# Minibinder design review: a Streptomyces DUF3515 domain-containing protein

The target is a DUF3515 domain-containing protein from Streptomyces.

Target sequence: MTAAALSLLAMAGPAACTSSSGLPEPEPPAPEGEAARACRSLYAALPEHIEDQPRRPLSEETEYAAAWGDPSITLRCGTGRPAVLDPAGGEYNPAADAVVVNDVAWLAEERPDGYRFTTTERTVWVEVTVARELAPEVSVLVDLAAPVAEHIPLDPLWESYYDDDGAQDGADAGDGRRHAPGG

Starting binder: ESEIKLEKTDEKIGDYYIYQLTYKINENIIIIPIAIKEDENDYSFNSFLFSEEAKEEIKEAIKEYLK

Predicted starting complex, target first:
């Protein structure tokens, strides 16, 4: 009589390796008034995927920050002015890099944890951070261009500049960037 | 299906002239500044924004403009 020993193979599924190479969880800003309303409108329009990175919940409920992937992409809506754009600050850089993707202009910054993009020419600072290993970064901005353009208003100064005729009548030789009036 | 246009601006930083590069692909438009030191065929741009393929297309367009 052969006793069949039932060997239960403990299928230790791969322990989810939680060694994340992703960005830190974003700290939600605290915008007020019209900025808060714009940010909530943007939040409601954010895609469920960016570059195949799925939306992920944050540890705290908020309408002013979002994350995708592990996280490989984060967004913060309603931040303060970037330090490199503050003329009174020690980090001011009038030659700071810029990129325009469709109708949305961004300050571009290299950071230790990746690349950071902050809207310019808009009434609200929207900050997007992309992990260093997730390239190309411009594709993230492509996916975000429509919701940002629709829900985060163009600054009235810039709105008048583009709406009138697109003419560069306010562009100042010597220090103009993006042909802004008085810029 | 990609299209690249390079336009000189009136901005200069040191020995570098600032150009506006427009990269159009699949109905998307990306605009970046490019700093070019024309005498030395020396240029820089935010290459991190682009795939390796797009970077090579941009570099080739700059070289063609400078020839």
């Amino acid at each position: 009589m052969t006793a069949a020993a039932l060997s239960l193979l403990a299928m230790a599924g791969p322990a989810a390796c939680t060694s994340s190479s992703g960005l830190p969880e974003p700290e939600p800003p605290a915008p007020e008034g019209e900025a808060a309303r714009a940010c909530r409108s943007l939040y409601a329009a954010l895609p469920e995927h960016i570059e195949d990175q799925p939306r992920r919940p944050l540890s705290e409920e908020t309408e002013y920050a979002a994350a995708w992937g592990d996280p490989s992409i984060t967004l913060r809506c309603g931040t303060g002015r970037p330090a490199v754009l503050d003329p009174a600050g020690g980090e001011y850089n009038p030659a700071a890099d810029a990129v325009v993707v469709n109708d949305v202009a961004w300050l571009a910054e290299e950071r230790p944890d990746g690349y950071r993009f902050t809207t310019t020419e808009r009434t609200v600072w929207v900050e997007v951070t992309v992990a260093r290993e997730l390239a190309p970064e411009v594709s993230v901005l492509v996916d975000l261009a429509a919701p940002v353009a629709e829900h985060i208003p163009l600054d009235p100064l810039w709105e008048s500049y583009y709406d009138d005729d697109g003419a560069q009548d306010g562009a100042d030789a010597g220090d103009g960037r993006r042909h802004a009036p008085g810029g | 299906e990609s299209e690249i246009k390079l336009e000189k601006t009136d901005e200069k930083i040191g020995d570098y002239y600032i150009y506006q590069l427009t990269y159009k692909i699949n109905e998307n438009i990306i605009i970046i500044p490019i700093a070019i030191k024309e005498d030395e065929n020396d240029y820089s741009f935010n290459s991190f924004l682009f795939s390796e393929e797009a970077k090579e297309e941009i570099k080739e367009a700059i070289k063609e403009y400078l020839k």

All structures and outcomes here are computed predictions, and none is a laboratory measurement.

## The binder's loops and third strand

The first trial, N28→T/N46→R/L49→T, is predicted to destabilize the complex severely. In the starting design, the initial parent, binder N28 on strand 3 hydrogen-bonds to target N102 and rests on V142. Binder loop residue N46 hydrogen-bonds to target D97, while nearby L49 lies against target V99, F117 and V138. The mutant cannot be placed reliably. Polar threonine may suit that hydrophobic patch poorly, but any of the mutations could be responsible.

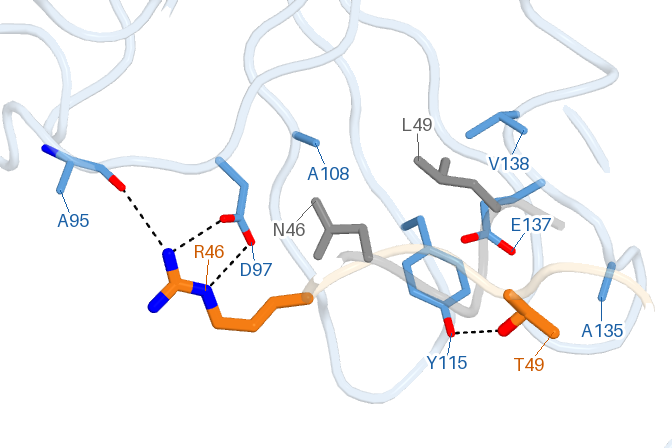
Binder L49→T and N46→R near target D97, Y115 and V138, with old side chains gray, new ones orange and target residues blue. Each close-up shows one of several predicted models, with close polar atoms joined by dashes; the text goes by what most predictions agree on, which may be fewer bonds.

With D10→E/E11→Q/I32→V, computed binding goes down. Binder loop position 10 has no lasting contact either way, and position 11 loses a faint touch on target G176 and R177. On strand 3, the shorter valine still meets target V99. The binder shifts, for reasons these contacts leave unclear.

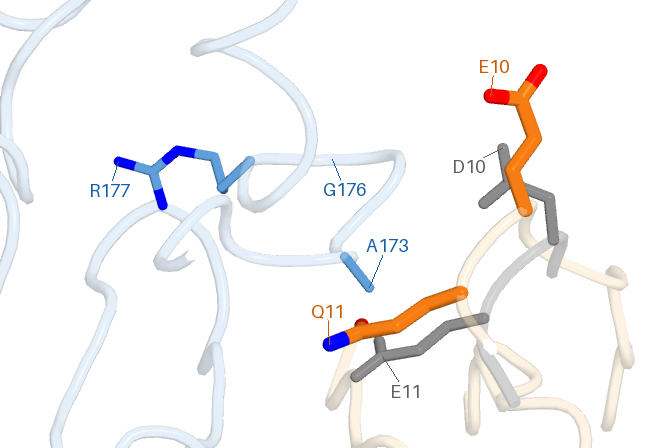
Binder E11→Q and D10→E near target A173, G176 and R177.

E11→F/I13→Y/P33→K leaves predicted stability about level, and the parent stays. Binder loop residues 11 and 13 and strand residue 33 lose their slight contacts with target G176/R177, A95 and A98, respectively, and the binder moves. Those contacts probably contribute little.

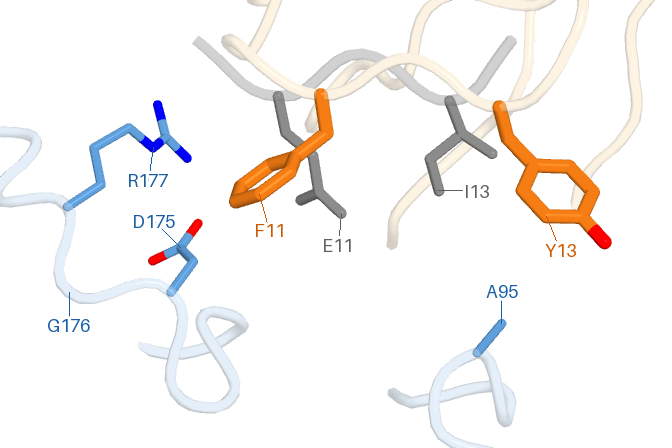
Binder E11→F and I13→Y near target A95, G176 and R177.

## Around target V99 and V138

Computed binding falls sharply with E11→Q/I31→W/L49→W. Binder Q11 only grazes target D172. On strand 3, W31 keeps the backbone hydrogen bond and packing with target V100 and adds R178. Binder W49 spreads beyond leucine's patch to target D97, A108, Y115 and E137, and binder F50 settles on V138. The binder also shifts, so the bulky rings may win these contacts at the expense of overall fit.

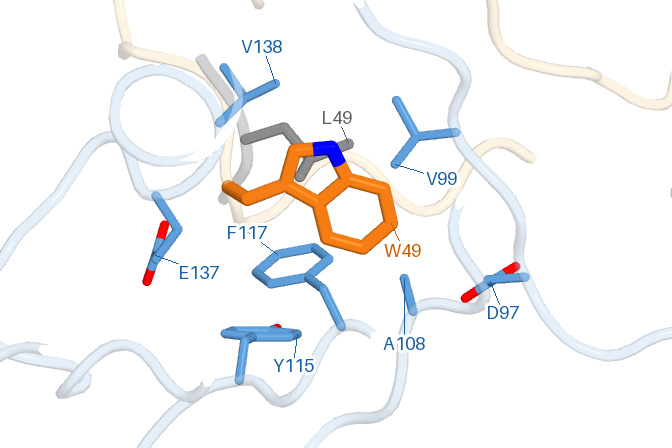
Binder L49→W among target V99, Y115, F117 and V138.

The next trial, I29→A/I32→A/F50→Y, is predicted to destabilize the complex strongly. Binder A29 retains its backbone bonds to target N102, A32 still meets V99, and loop residue Y50 brushes P136 as phenylalanine did. The binder moves although these contacts persist. Trimming isoleucines to alanine, a poorer strand former, may weaken strand 3.

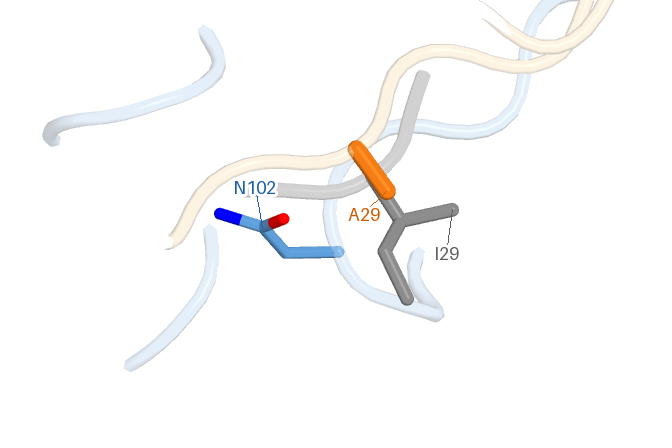
Binder I29→A beside target N102.

For E11→M/F48→Y/L49→A, computed binding drops. Binder M11 stays marginal, near target R177, and A49 only skims P136 and V138. Binder loop residue 48, formerly against target Y115 and E137, takes over leucine's patch and its backbone bond to V138. The binder shifts, and its I31 and N46 lose packing on target V100 and D97. Alanine seems too small to hold the loop in its original position.

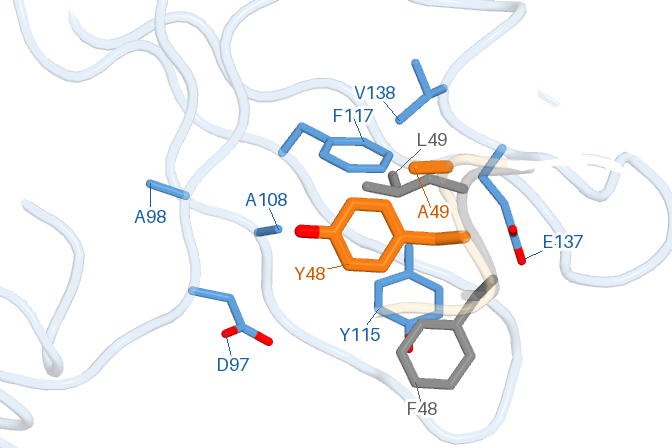
Binder F48→Y and L49→A near target Y115, F117, E137 and V138.

I29→V/N46→E/L49→I is also predicted to destabilize the complex. Binder V29 preserves the backbone bonds to target N102, but E46 replaces the hydrogen bond to D97 with a likely repulsion between negative charges. Binder I49 keeps target V99, F117 and the backbone bond to V138, yet loses packing on V138, as binder I31 does on V100. Charge and altered shape could both contribute.

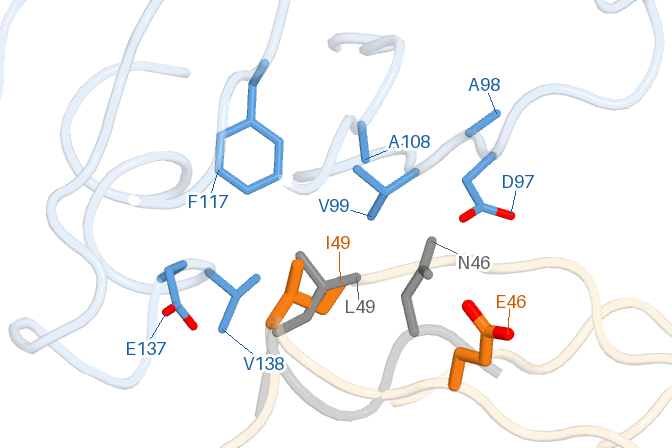
Binder L49→I and N46→E near target D97, V99, F117 and V138.

## Target V100, N102 and Y115

E11→Q/I13→L/N28→Q sends computed binding steeply down. Binder positions 11 and 13 lose faint contacts that seemed dispensable earlier, while Q28 still hydrogen-bonds to target N102 and rests on V142. The longer amide might fit less comfortably, but the contacts do not account for so large a fall.

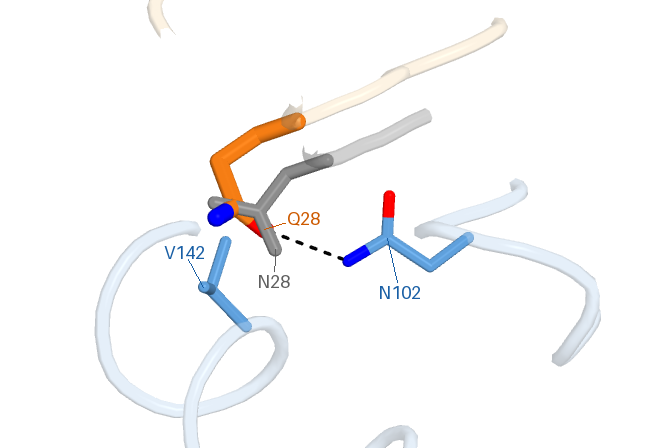
Binder N28→Q beside target N102 and V142.

The trial of I30→V/I32→Y/F48→Y lowers computed binding. Binder V30, on strand 3, still lies against target V101 and V138. Both new tyrosines hydrogen-bond to target D97, with Y32 retaining V99 and Y48 exchanging E137 for A108 beside Y115. Binder I31 loses its packing on target V100. The added bonds may not repay the cost of taking polar groups out of water.

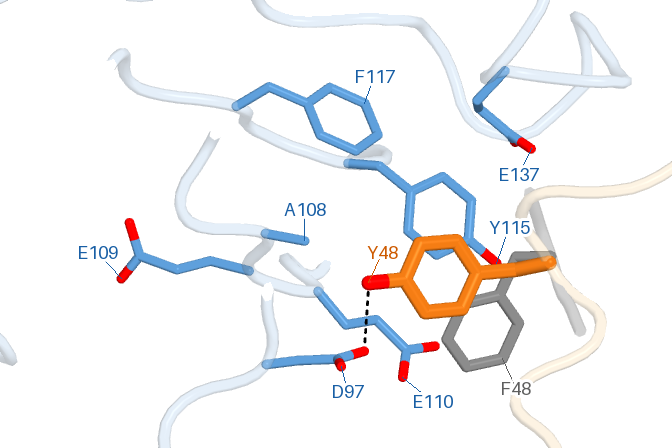
Binder F48→Y near target D97, A108 and Y115.

A large destabilization is predicted for I31→Q/N46→F/F50→L. Binder Q31 keeps the backbone bond to target V100 without packing there, F46 loses D97 altogether, and L50 lightly touches P136 and V138. Phenylalanine may be a poor partner for the aspartate, and glutamine for the valine, though neither is tested alone.

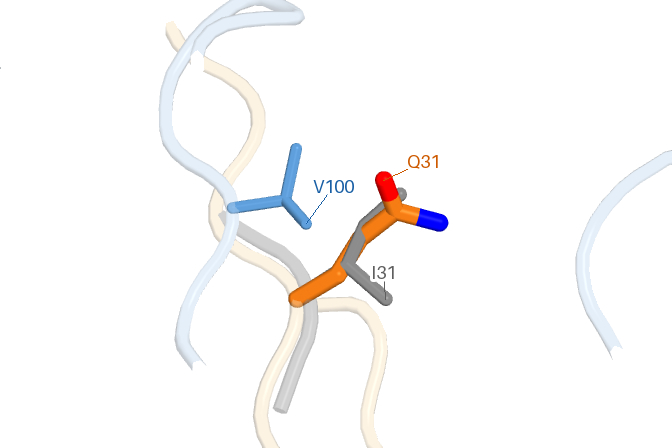
Binder I31→Q beside target V100.

I4→L/I30→T/F48→P is predicted to destabilize the complex greatly, leaving no dependable binding geometry. Binder position 4, on strand 1, has no lasting target contact in the parent. Threonine puts a hydroxyl where I30 met target V101 and V138, while proline removes the ring against Y115 and constrains the loop. Either could be disruptive.

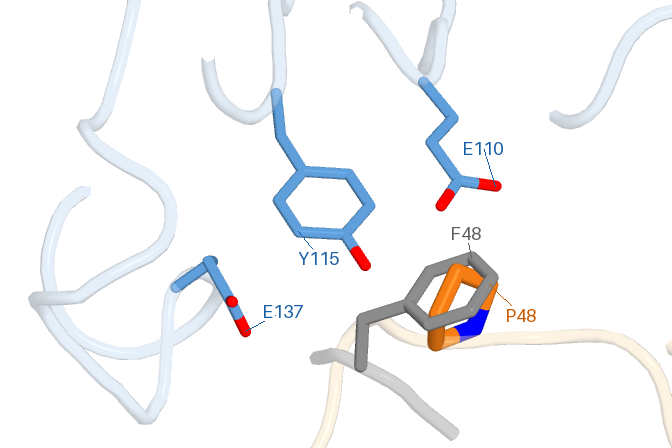
Binder F48→P near target E110, Y115 and E137.

Under P33→E/F48→L/S51→V, computed binding plunges. Binder E33 loses a slight touch on target A98, and loop residue 51 still grazes P136. Binder L48 gives up target Y115 and E137, the binder shifts, and its L49 loses the backbone bond to V138. The aromatic ring at 48 may help position its neighbor.

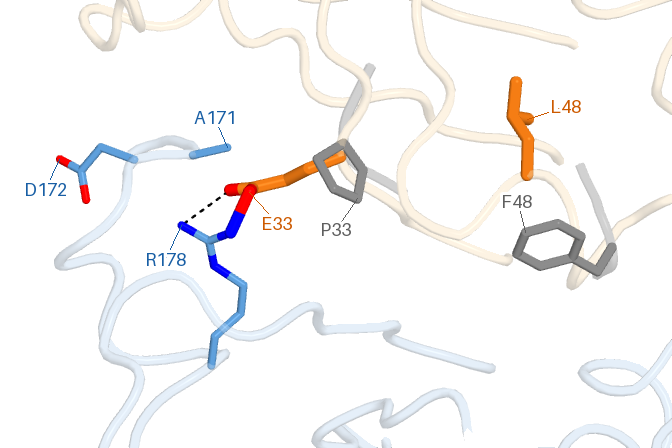
Binder F48→L and P33→E, with the old binder overlaid on the new pose, and target A171, D172 and R178.

## The target's C-terminal loop and the interface margins

Q20→R/N46→A/S51→G is predicted to stabilize the complex and becomes the parent. On binder strand 2, Q20 had no lasting contact, whereas arginine hydrogen-bonds to the backbone of target A171 and lies against A171 and D175. Its length and positive charge plausibly suit this acidic loop. Binder A46 rests on target D97 without the former hydrogen bond, and G51 still brushes P136. Binder F48 gains target A108 and E110, while I31 loses packing on V100, suggesting that this packing is dispensable. The credit cannot be divided among the mutations.

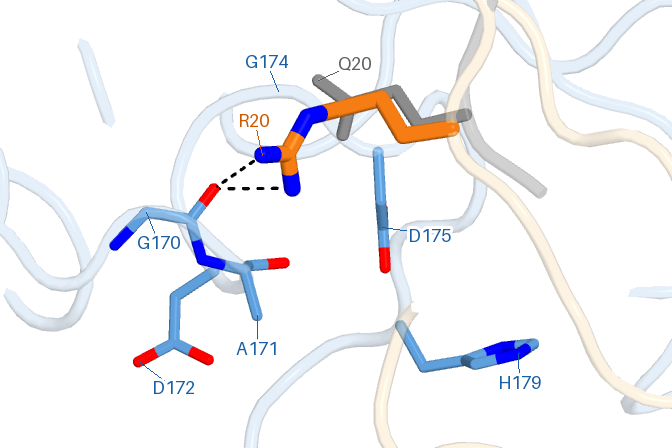
Binder Q20→R near target A171, G174 and D175.

With E27→G/I32→F/I34→V, computed binding goes up, and this design is carried forward as the parent. Binder loop position 27 loses a faint contact with target N102, and strand position 34 has no lasting contact before or after. Binder F32 trades packing on target V99 for light touches on A98, V99 and D175. These contacts do not explain the gain, which might arise within the binder's own fold.

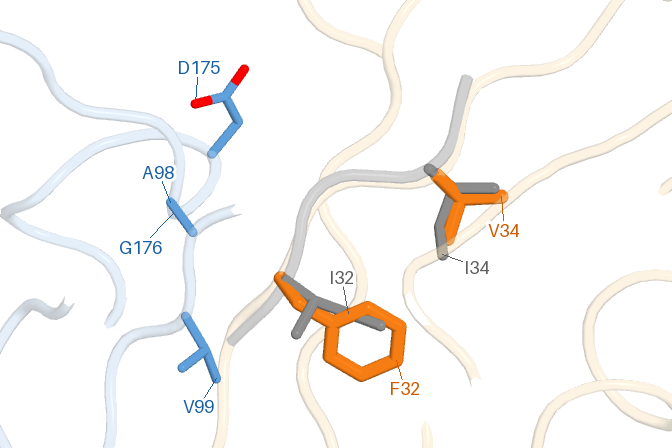
Binder I32→F and I34→V near target A98, V99 and D175.

I4→V/K5→I/K12→R makes little difference to computed binding, so the parent is retained. Neither the old nor the new residues, on binder strand 1 and a loop, engage the target steadily, which probably explains the tolerance.

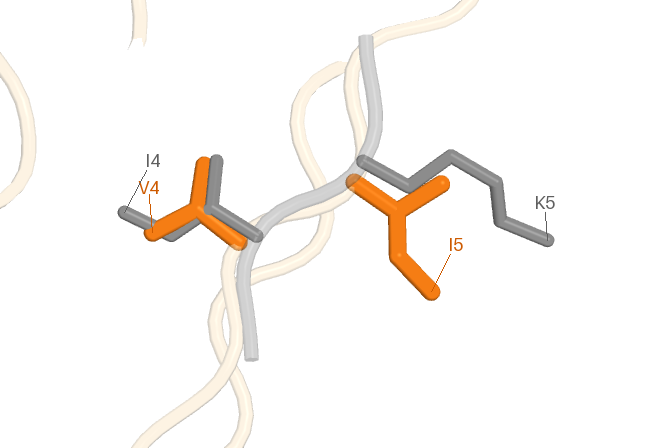
Binder I4→V and K5→I, with no target residue near enough to show.

I18→W/N28→A/F50→L is predicted to destabilize the complex substantially. On binder strand 2, W18 exchanges a slight touch on target R177 for packing on A180 and P181. Binder A28 keeps target V142 but cannot form the side-chain bond to N102. Binder L50 merely skims V138, on which the parent's F50 rests. Either loss could outweigh tryptophan's new contacts.

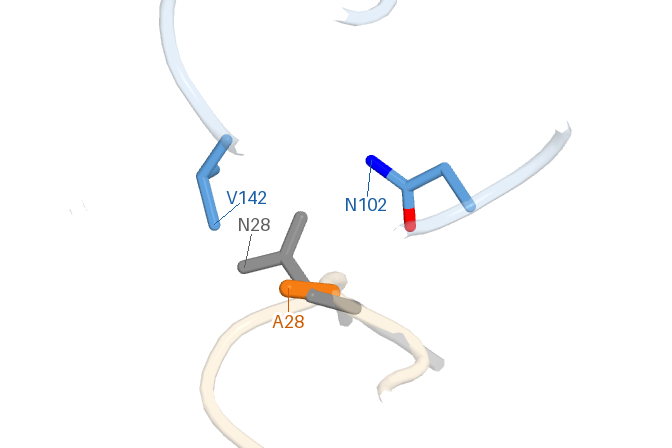
Binder N28→A beside target N102 and V142.

## The interface as a whole

The best design combines Q20→R/N46→A/S51→G with E27→G/I32→F/I34→V. Its interface is modelled with confidence, and its predicted binding exceeds that of the start.

Final binder: ESEIKLEKTDEKIGDYYIYRLTYKINGNIIIFPVAIKEDENDYSFASFLFGEEAKEEIKEAIKEYLK

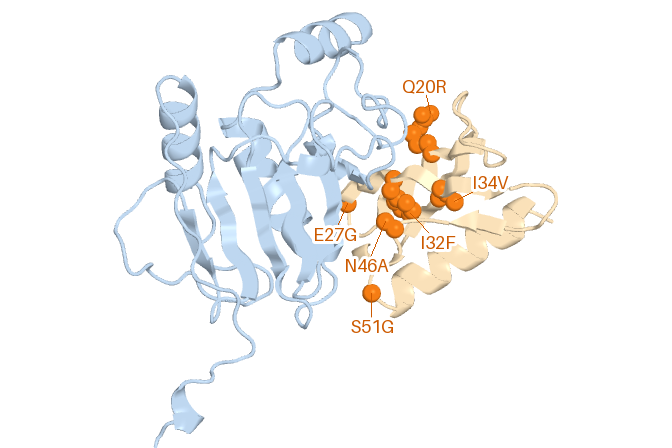
The final complex, with the target pale blue, the binder pale orange and side chains changed from the start as orange spheres.

The predictions favor a binder strand whose positions 29 and 31 pair through the backbone with target N102 and V100. Alongside, they favor asparagine at 28 for target N102 and V142, and isoleucine at 30 for V101 and V138. In the binder loop, the preferred set is phenylalanine at 48 against target A108 and Y115, leucine at 49 on V99 and F117 with a backbone bond to V138, and phenylalanine at 50 on V138.

At the margins, the best design places a small, neutral residue at 46 beside target D97 and arginine at 20 along A171, G174 and D175. Binder E11 remains close to the like-charged target D175, a possible liability.

The predictions disfavor designs with charged or bulky residues at binder position 46, or with replacements at 28, 30, 48, 49 or 50, although each was tested only alongside other mutations. Extra contacts alone are a poor guide, particularly when they come with a displaced binder.